The target was a pyridoxamine 5'-phosphate oxidase N-terminal domain-containing protein from Thermodesulfobacteriota: MSKELQEISRILSEAPMCFIATMDGTQPRVRAFQFQFERDGKLWFCTARNKDVFKQLQANPAVEICAVKQDMTWLRLTGKMALADDMAVKERVLAAQPLIKGIYGSADNPVFASLCLEHGEYVIADFSGNPPRKGMF

The starting binder was a nanobody: EVQLVESGGGLVQPGGSLRLSCVGSGRVEKFNFMGWYRQAPGQEPEFLARISIGDVIEYADSVKGRFTISRDLAKSTVYLQMDYLKPEDTAVYYCNAADEFGLDQAWGQGTQVTVSS

Backbone model:
């Protein structure tokens, strides 16, 4: 795991939630997501296949993700969200997340989907007075 | 812009049954949960039952065994079958839809249920 990906994963984990923007045709849409974890160089999330966000990602995988920590460090990520259906990831999510287990019950629930962001651009900024840090991951 | 409309309330004798319906307009699938709450005058709303987008069901202990939640996705409708009704079940019953964070919610206007002799 690269140094950049380690820092991105830490920021996403420390923020209470993140917000993922998607496109609905020409209309931007945004909603809250919970970052799950990094695994195999990928940042993992989950959703239900019958939600609008899943259909939007099927049509256009481009996303921007924003997360803000309590100390006002903020992160923006841009990239393409992969609609991966990874059973091991889903099992790990259910084991760690009682709320999500309360939504899906089991990893083989047909509406339960895993999503990942593999690479893209990042911006990290805070109130330190230093310029924002930008790069690729 | 999801709207929820409850129906099926009314007056019933103790020990009787009612079936409440909640019809949603728009895409109710954007919510992780749909469910039922009730509120008696001067009290806080009480959670009763919910069904998740993944068909996982939860009941409050106070109604477990007497109330049954179900849904018909084709009709965008959630039901609450209420059996063995007691006078303490008298309340306004509300349908609710919510995401996993509680940030995006829809509420119905409510339907009155009165249980008395």
């Amino acid at each position: 795991m690269s140094k950049e990906l380690q820092e991105i994963s830490r920021i996403l984990s420390e923020a209470p939630m993140c917000f993922i923007a998607t496109m609905d045709g020409t209309q931007p849409r945004v909603r809250a997501f919970q970052f799950q974890f990094e695994r195999d160089g990928k940042l993992w999330f989950c959703t239900a296949r019958n939600k609008d966000v899943f259909k939007q990602l099927q049509a256009n995988p481009a996303v921007e993700i924003c997360a803000v920590k309590q100390d006002m460090t903020w992160l923006r990520l841009t990239g393409k969200m992969a609609l991966a259906d990874d059973m091991a990831v889903k099992e790990r999510v259910l084991a760690a997340q009682p709320l999500i287990k309360g939504i899906y019950g089991s990893a083989d629930n047909p509406v339960f989907a895993s999503l990942c962001l593999e690479h893209g651009e990042y911006v990290i900024a805070d109130f330190s007075g230093n310029p924002p840090r930008k790069g690729m991951f | 812009e999801v709207q929820l409309v409850e129906s099926g309330g009314g007056l019933v004798q103790p020990g009787g049954s009612l079936r409440l319906s909640c019809v949603g307009s728009g895409r109710v699938e954007k919510f992780n949960f749909m469910g039922w709450y009730r509120q008696a005058p001067g009290q806080e709303p009480e959670f009763l039952a919910r069904i998740s987008i993944g068909d996982v069901i939860e009941y409050a202990d106070s109604v477990k065994g007497r109330f049954t939640i179900s849904r018909d996705l084709a009709k965008s409708t959630v039901y609450l079958q209420m059996d063995y009704l007691k006078p303490e079940d008298t309340a306004v019953y509300y349908c609710n839809a919510a995401d996993e964070f509680g940030l995006d919610q829809a509420w119905g206007q409510g339907t009155q249920v009165t249980v008395s002799s």

Residues are numbered sequentially along each chain, not by an antibody scheme. The site on the target included a helical stretch around Ile103 and Tyr104, a polar segment comprising Asn50, Lys51 and Asp52, and a patch formed by Met17, Ala32, Phe33 and Gln34. The nanobody met it with all three binding loops, CDR1, CDR2 and CDR3. All structures and effects on binding described here were computed, and none was tested by experiment.

## Trial 1: Ser52Asn

The starting design served as the first lead. Its Ser52, in CDR2, lay against target Ile103 and hydrogen-bonded to that residue's backbone. With Ser52Asn, predicted affinity fell sharply. The complex could no longer be modelled reliably, so the new contacts were unknown, but a longer amide may not have fitted where the small hydroxyl did.

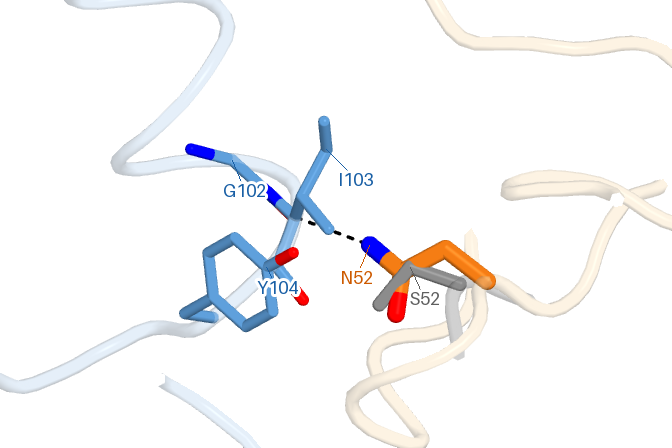
Ser52Asn near target Gly102, Ile103 and Tyr104, with the old side chain gray, the new one orange and target residues blue. These views use one predicted model apiece and draw its polar contacts as dashes; a bond that most other predictions lack is treated as absent in the text.

## Trial 2: Gly54Gln

Gly54Gln added a side chain in CDR2, where the glycine backbone hydrogen-bonded to target Asn109 and to the backbone of target Ile103. The mutation was predicted to be severely damaging, and no dependable binding arrangement emerged. Glycine permits close approach and unusual backbone angles, either of which glutamine might have prevented.

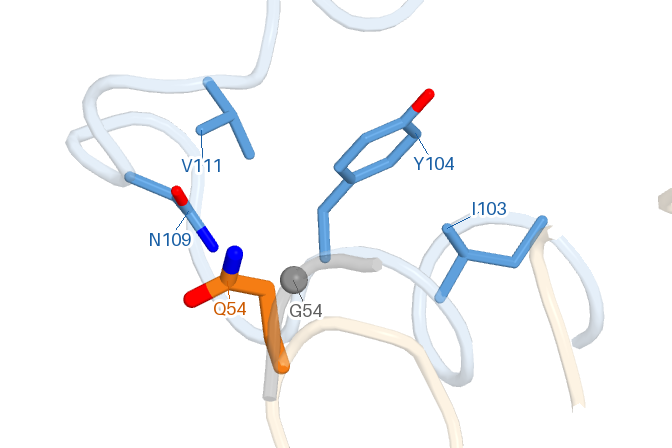
Gly54Gln beside target Ile103, Tyr104, Asn109 and Val111.

## Trial 3: Asn32His

In CDR1, Asn32 hydrogen-bonded to target Lys51 and rested on target Ile103. The Asn32His variant was expected to be a much weaker binder. Its placement on the target was uncertain; perhaps the ring was too bulky to sit between those residues.

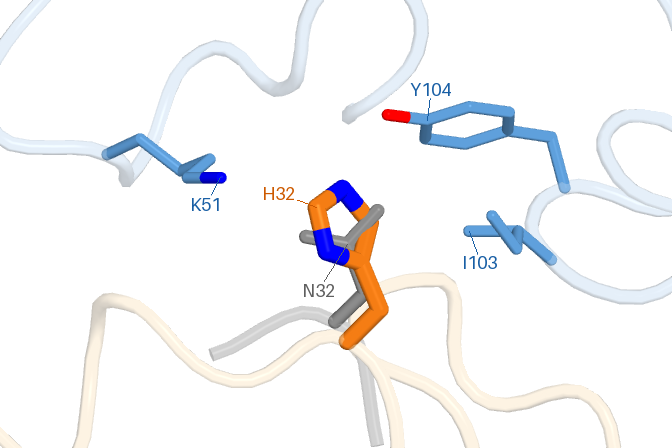
Asn32His with target Lys51, Ile103 and Tyr104.

## Trial 4: Ile53Pro

Ile53Pro altered the CDR2 residue that nestled against target Ala48, Asn50 and Lys51. The modelled interface deteriorated greatly, leaving no trustworthy geometry to inspect. Proline restricts the backbone and could have distorted the loop between the hydrogen-bonding binder residues Ser52 and Gly54.

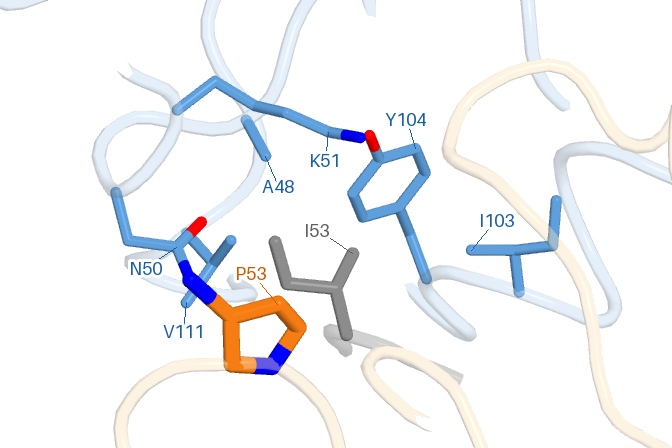
Ile53Pro among target Ala48, Asn50, Lys51, Ile103, Tyr104 and Val111.

## Trial 5: Gly54Ser

Gly54Ser put a small side chain on the glycine whose backbone bonded to target Ile103 and Asn109. This was predicted to be deleterious, though less so than glutamine. Serine hydrogen-bonded to the target's Ile103 backbone and touched Tyr104, but the bond to Asn109 disappeared. Elsewhere, binder Phe33 gained contact with target Gly102, and binder Glu29 left target Asn50. Together, the two substitutions suggested little room for a side chain here.

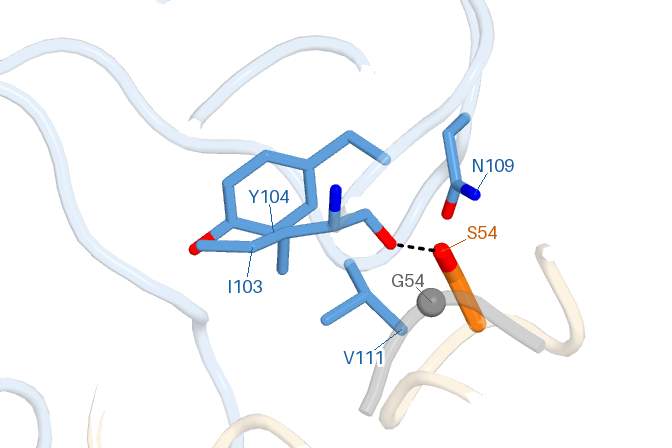
Gly54Ser beside target Ile103, Tyr104, Asn109 and Val111.

## Trial 6: Val56Leu

Val56 of CDR2 leaned on target Gly102 and Tyr104. Lengthening it through Val56Leu left predicted affinity essentially unchanged, and the current lead stayed. Leucine kept both contacts and reached target Gly105, while binder Glu29 lost touch with target Asn50. Either aliphatic residue apparently covered this surface adequately.

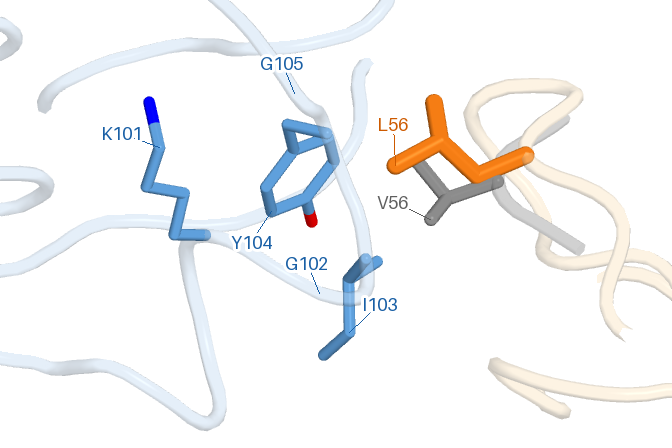
Val56Leu alongside target Lys101, Gly102, Ile103, Tyr104 and Gly105.

## Trial 7: Glu100Met

Glu100Met replaced a CDR3 glutamate that formed a salt bridge with target Lys51. Predicted affinity rose, and the variant became the current lead. Methionine gave up the salt bridge and settled against Leu99, Ile100 and Ile103 of the target helix. Covering these hydrophobic residues with a flexible, nonpolar side chain was probably worth more than the ion pair, whose attraction is partly offset by the cost of shedding water.

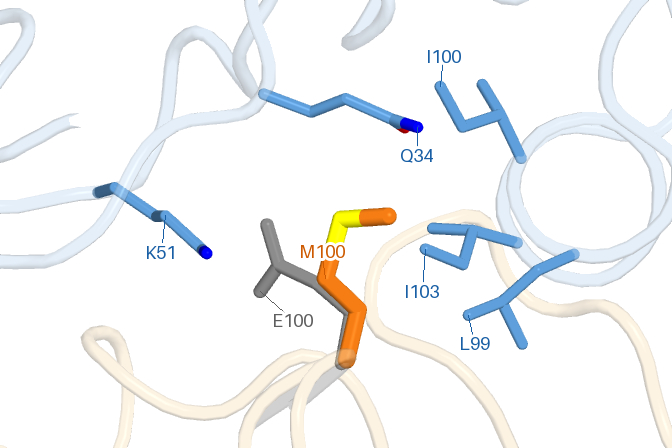
Glu100Met with target Gln34, Lys51, Leu99, Ile100 and Ile103.

## Trial 8: Phe33Val

In the current lead, now carrying Met100, binder Phe33 in CDR1 pressed against target Leu99 and Ile103. Phe33Val was predicted to be highly deleterious. Valine made no lasting contact with the target, and binder Arg27 no longer lay against target Asp52. Although hydrophobic, valine was probably too short to reach the helix.

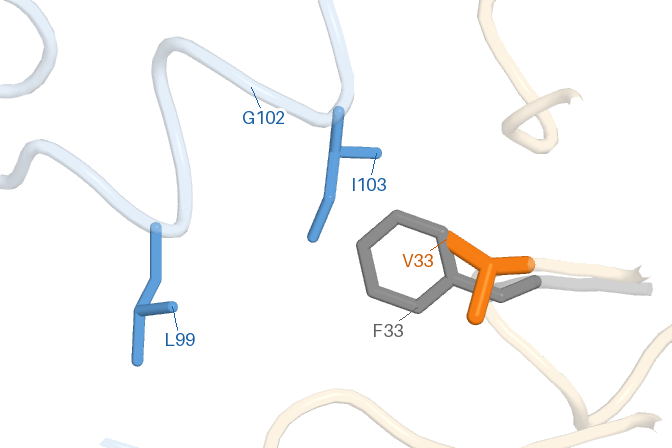
Phe33Val facing target Leu99, Gly102 and Ile103.

## Trial 9: Phe33Asn

Phe33Asn exchanged the same ring, with its contacts to target Leu99 and Ile103, for a polar amide. The result was expected to be a weaker binder. Asparagine only grazed target Ile103, again suggesting that the position needed a large nonpolar surface. The contacts did not clearly explain why valine fared worse still.

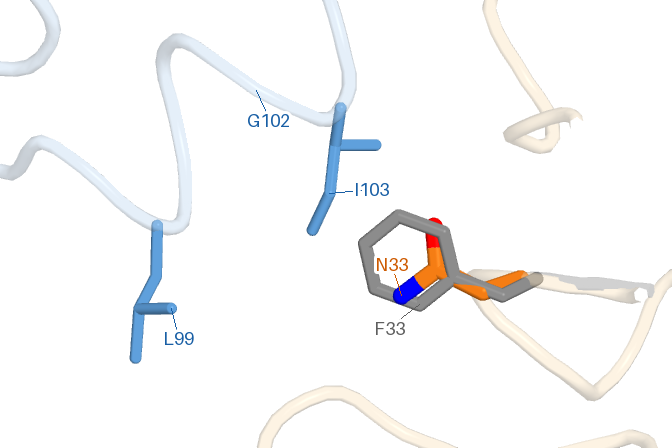
Phe33Asn facing target Leu99, Gly102 and Ile103.

## Trial 10: Asp55Ser

Asp55Ser removed a negative charge from a CDR2 residue that only brushed target Ile103. The mutation was predicted to be neutral and was not kept. Serine made equally marginal contact, so this side chain probably contributed little despite its closely engaged neighbours.

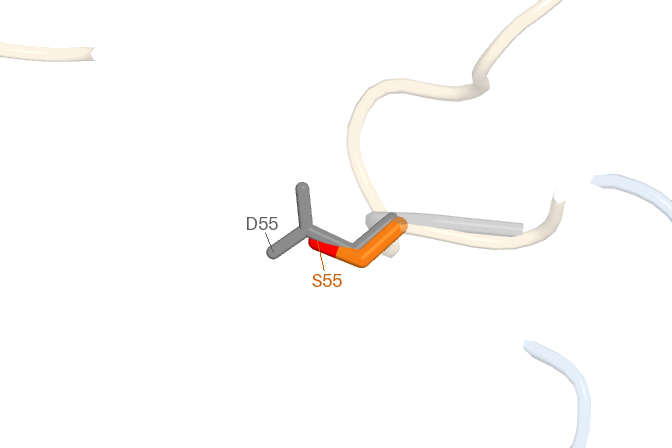
Asp55Ser, with no target residue near enough to be drawn.

## Trial 11: Leu103Ser

The binder's Leu103, in CDR3, rested on target Met17. After Leu103Ser, the modelled interface deteriorated. Serine had no persistent target contact, binder Phe101 lost target Ala32 and Phe33, and binder Asn32 lost its hydrogen bond to target Lys51. Binder Glu29 now touched target Lys51 and Asp52, the latter a like charge. These shifts suggested that leucine both covered Met17 and helped seat the rest of CDR3.

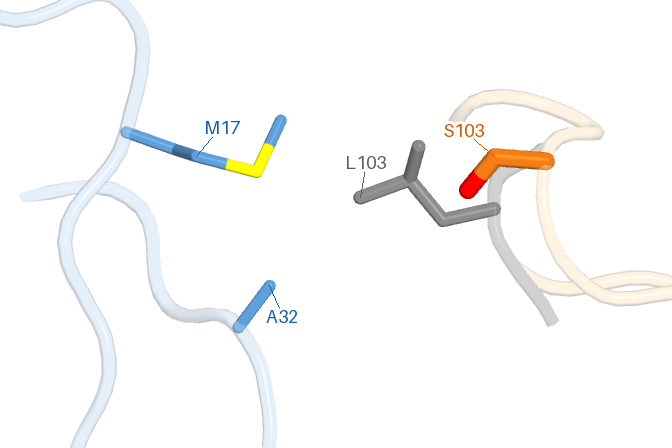
Binder Leu103Ser near target Met17 and Ala32.

## Trial 12: Phe31Leu

Phe31Leu changed a CDR1 residue that made only glancing contact with target Lys51. It was predicted to be tolerated, with no clear gain, and the current lead stood. Leucine had no stable target contact. Binder Lys30 and Asp99 formed salt bridges with target Asp52 and Lys51, respectively, while binder Glu29, Asn32 and Met100 lost their respective contacts with target Asn50, Lys51 and Ile100. The gains and losses may have cancelled.

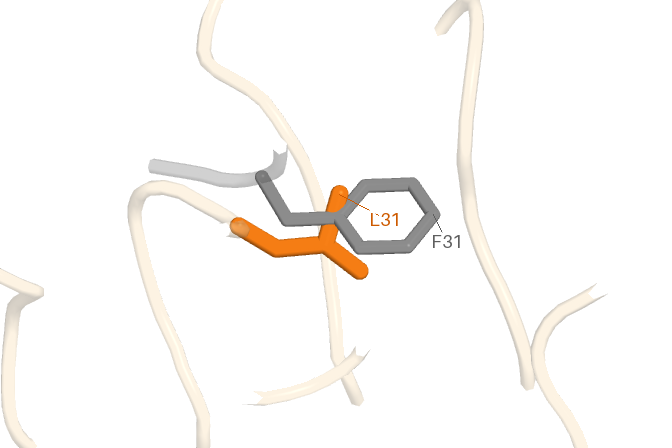
Phe31Leu, with no target residue close enough to be shown.

## Trial 13: Asn32Asp

Asn32Asp introduced a negative charge at the CDR1 position that hydrogen-bonded to target Lys51 and touched target Ile103. The mutation was predicted to be beneficial and joined Met100 in the current lead. Aspartate formed a salt bridge with Lys51 and stayed against Ile103, although binder Glu29 lost contact with target Asn50. Unlike histidine, aspartate preserved asparagine's shape, which probably let it add electrostatic attraction without crowding. It also gave the lysine a charged partner in place of binder Glu100.

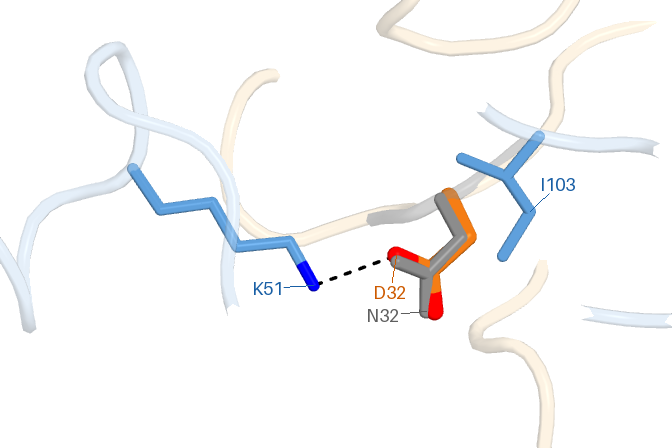
Asn32Asp with target Lys51 and Ile103.

## Trial 14: Ser52Gly

Ser52Gly removed the CDR2 side chain that sat against target Ile103 and bonded to its backbone. Predicted affinity dropped. Glycine lacked the hydrogen bond and scarcely reached Ile103, and a new contact between binder Ile53 and target Tyr104 did not compensate. Since asparagine had also fared poorly, the position seemed to need both serine's hydroxyl and its small size.

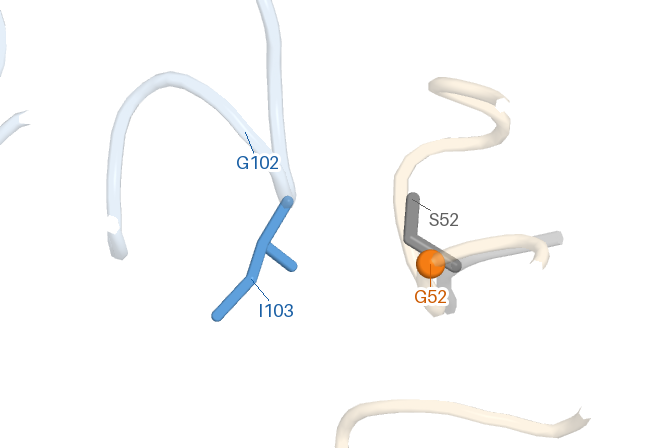
Ser52Gly near target Gly102 and Ile103.

## Trial 15: Ile53Trp

Ile53Trp placed a large aromatic residue where isoleucine contacted target Ala48, Asn50 and Lys51. This variant was expected to be a far weaker binder. Tryptophan hydrogen-bonded to Asn50 and still touched Lys51, but lost Ala48. Binder Phe33 traded target Leu99 for Gly102, and binder Glu29 met target Asp52. The ring was probably too large for the space and displaced its neighbours; like proline, it could not reproduce isoleucine's fit.

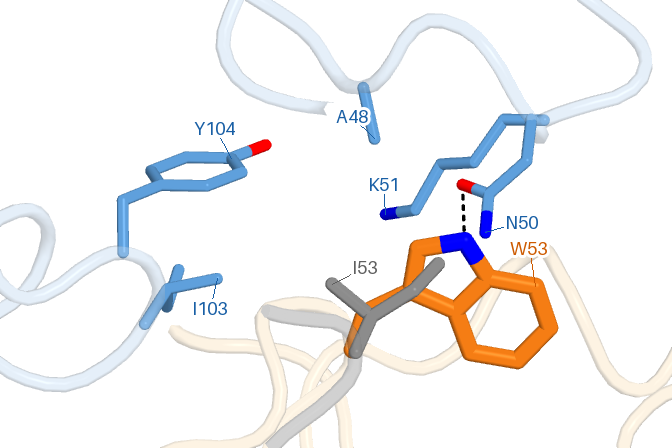
Ile53Trp among target Ala48, Asn50, Lys51, Ile103 and Tyr104.

## Trial 16: Leu103Ile

Leu103Ile swapped the CDR3 leucine lying on target Met17 for its isomer. Predicted affinity held about level, and leucine was retained. Isoleucine kept the Met17 contact that serine had lost, suggesting that hydrophobic bulk mattered more than exact branching.

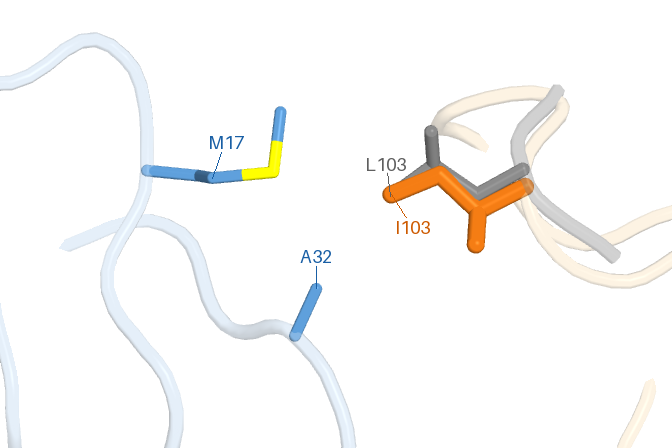
Binder Leu103Ile near target Met17 and Ala32.

## The final design

The best design combined Glu100Met and Asn32Asp: EVQLVESGGGLVQPGGSLRLSCVGSGRVEKFDFMGWYRQAPGQEPEFLARISIGDVIEYADSVKGRFTISRDLAKSTVYLQMDYLKPEDTAVYYCNAADMFGLDQAWGQGTQVTVSS

Its interface was modelled with confidence, and it was expected to be a much stronger binder than the starting nanobody.

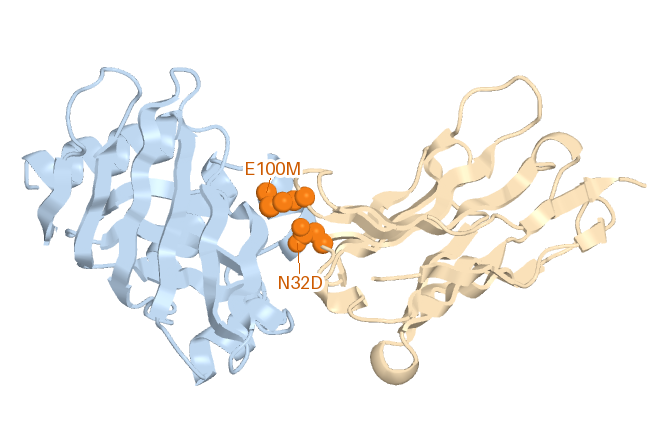
The whole final complex, with the target pale blue, the binder pale orange and the side chains that differ from the start as orange spheres.

## What the target wants

The predictions favored covering the target helix at Leu99, Ile100 and Ile103 with sizeable hydrophobic residues, here binder Phe33 and Met100, while pairing target Lys51 with a compact acid at binder position 32. In CDR2, they favored Ser52 and Gly54 for hydrogen bonds to the target's Ile103 backbone, with Ile53 fitted against target Ala48, Asn50 and Lys51. Leucine or isoleucine at binder position 103 suited target Met17. Binder Phe101 covered target Met17, Ala32, Phe33 and Gln34, and binder Arg27 formed a salt bridge with target Asp52, but neither was mutated, so their importance remained untested.

Binder positions 31, 55 and 56 accepted the modest changes tried. The predictions argued against added bulk at binder positions 32 and 52 to 54, proline at 53, removal of the hydroxyl at 52, and small or polar replacements at 33 and 103.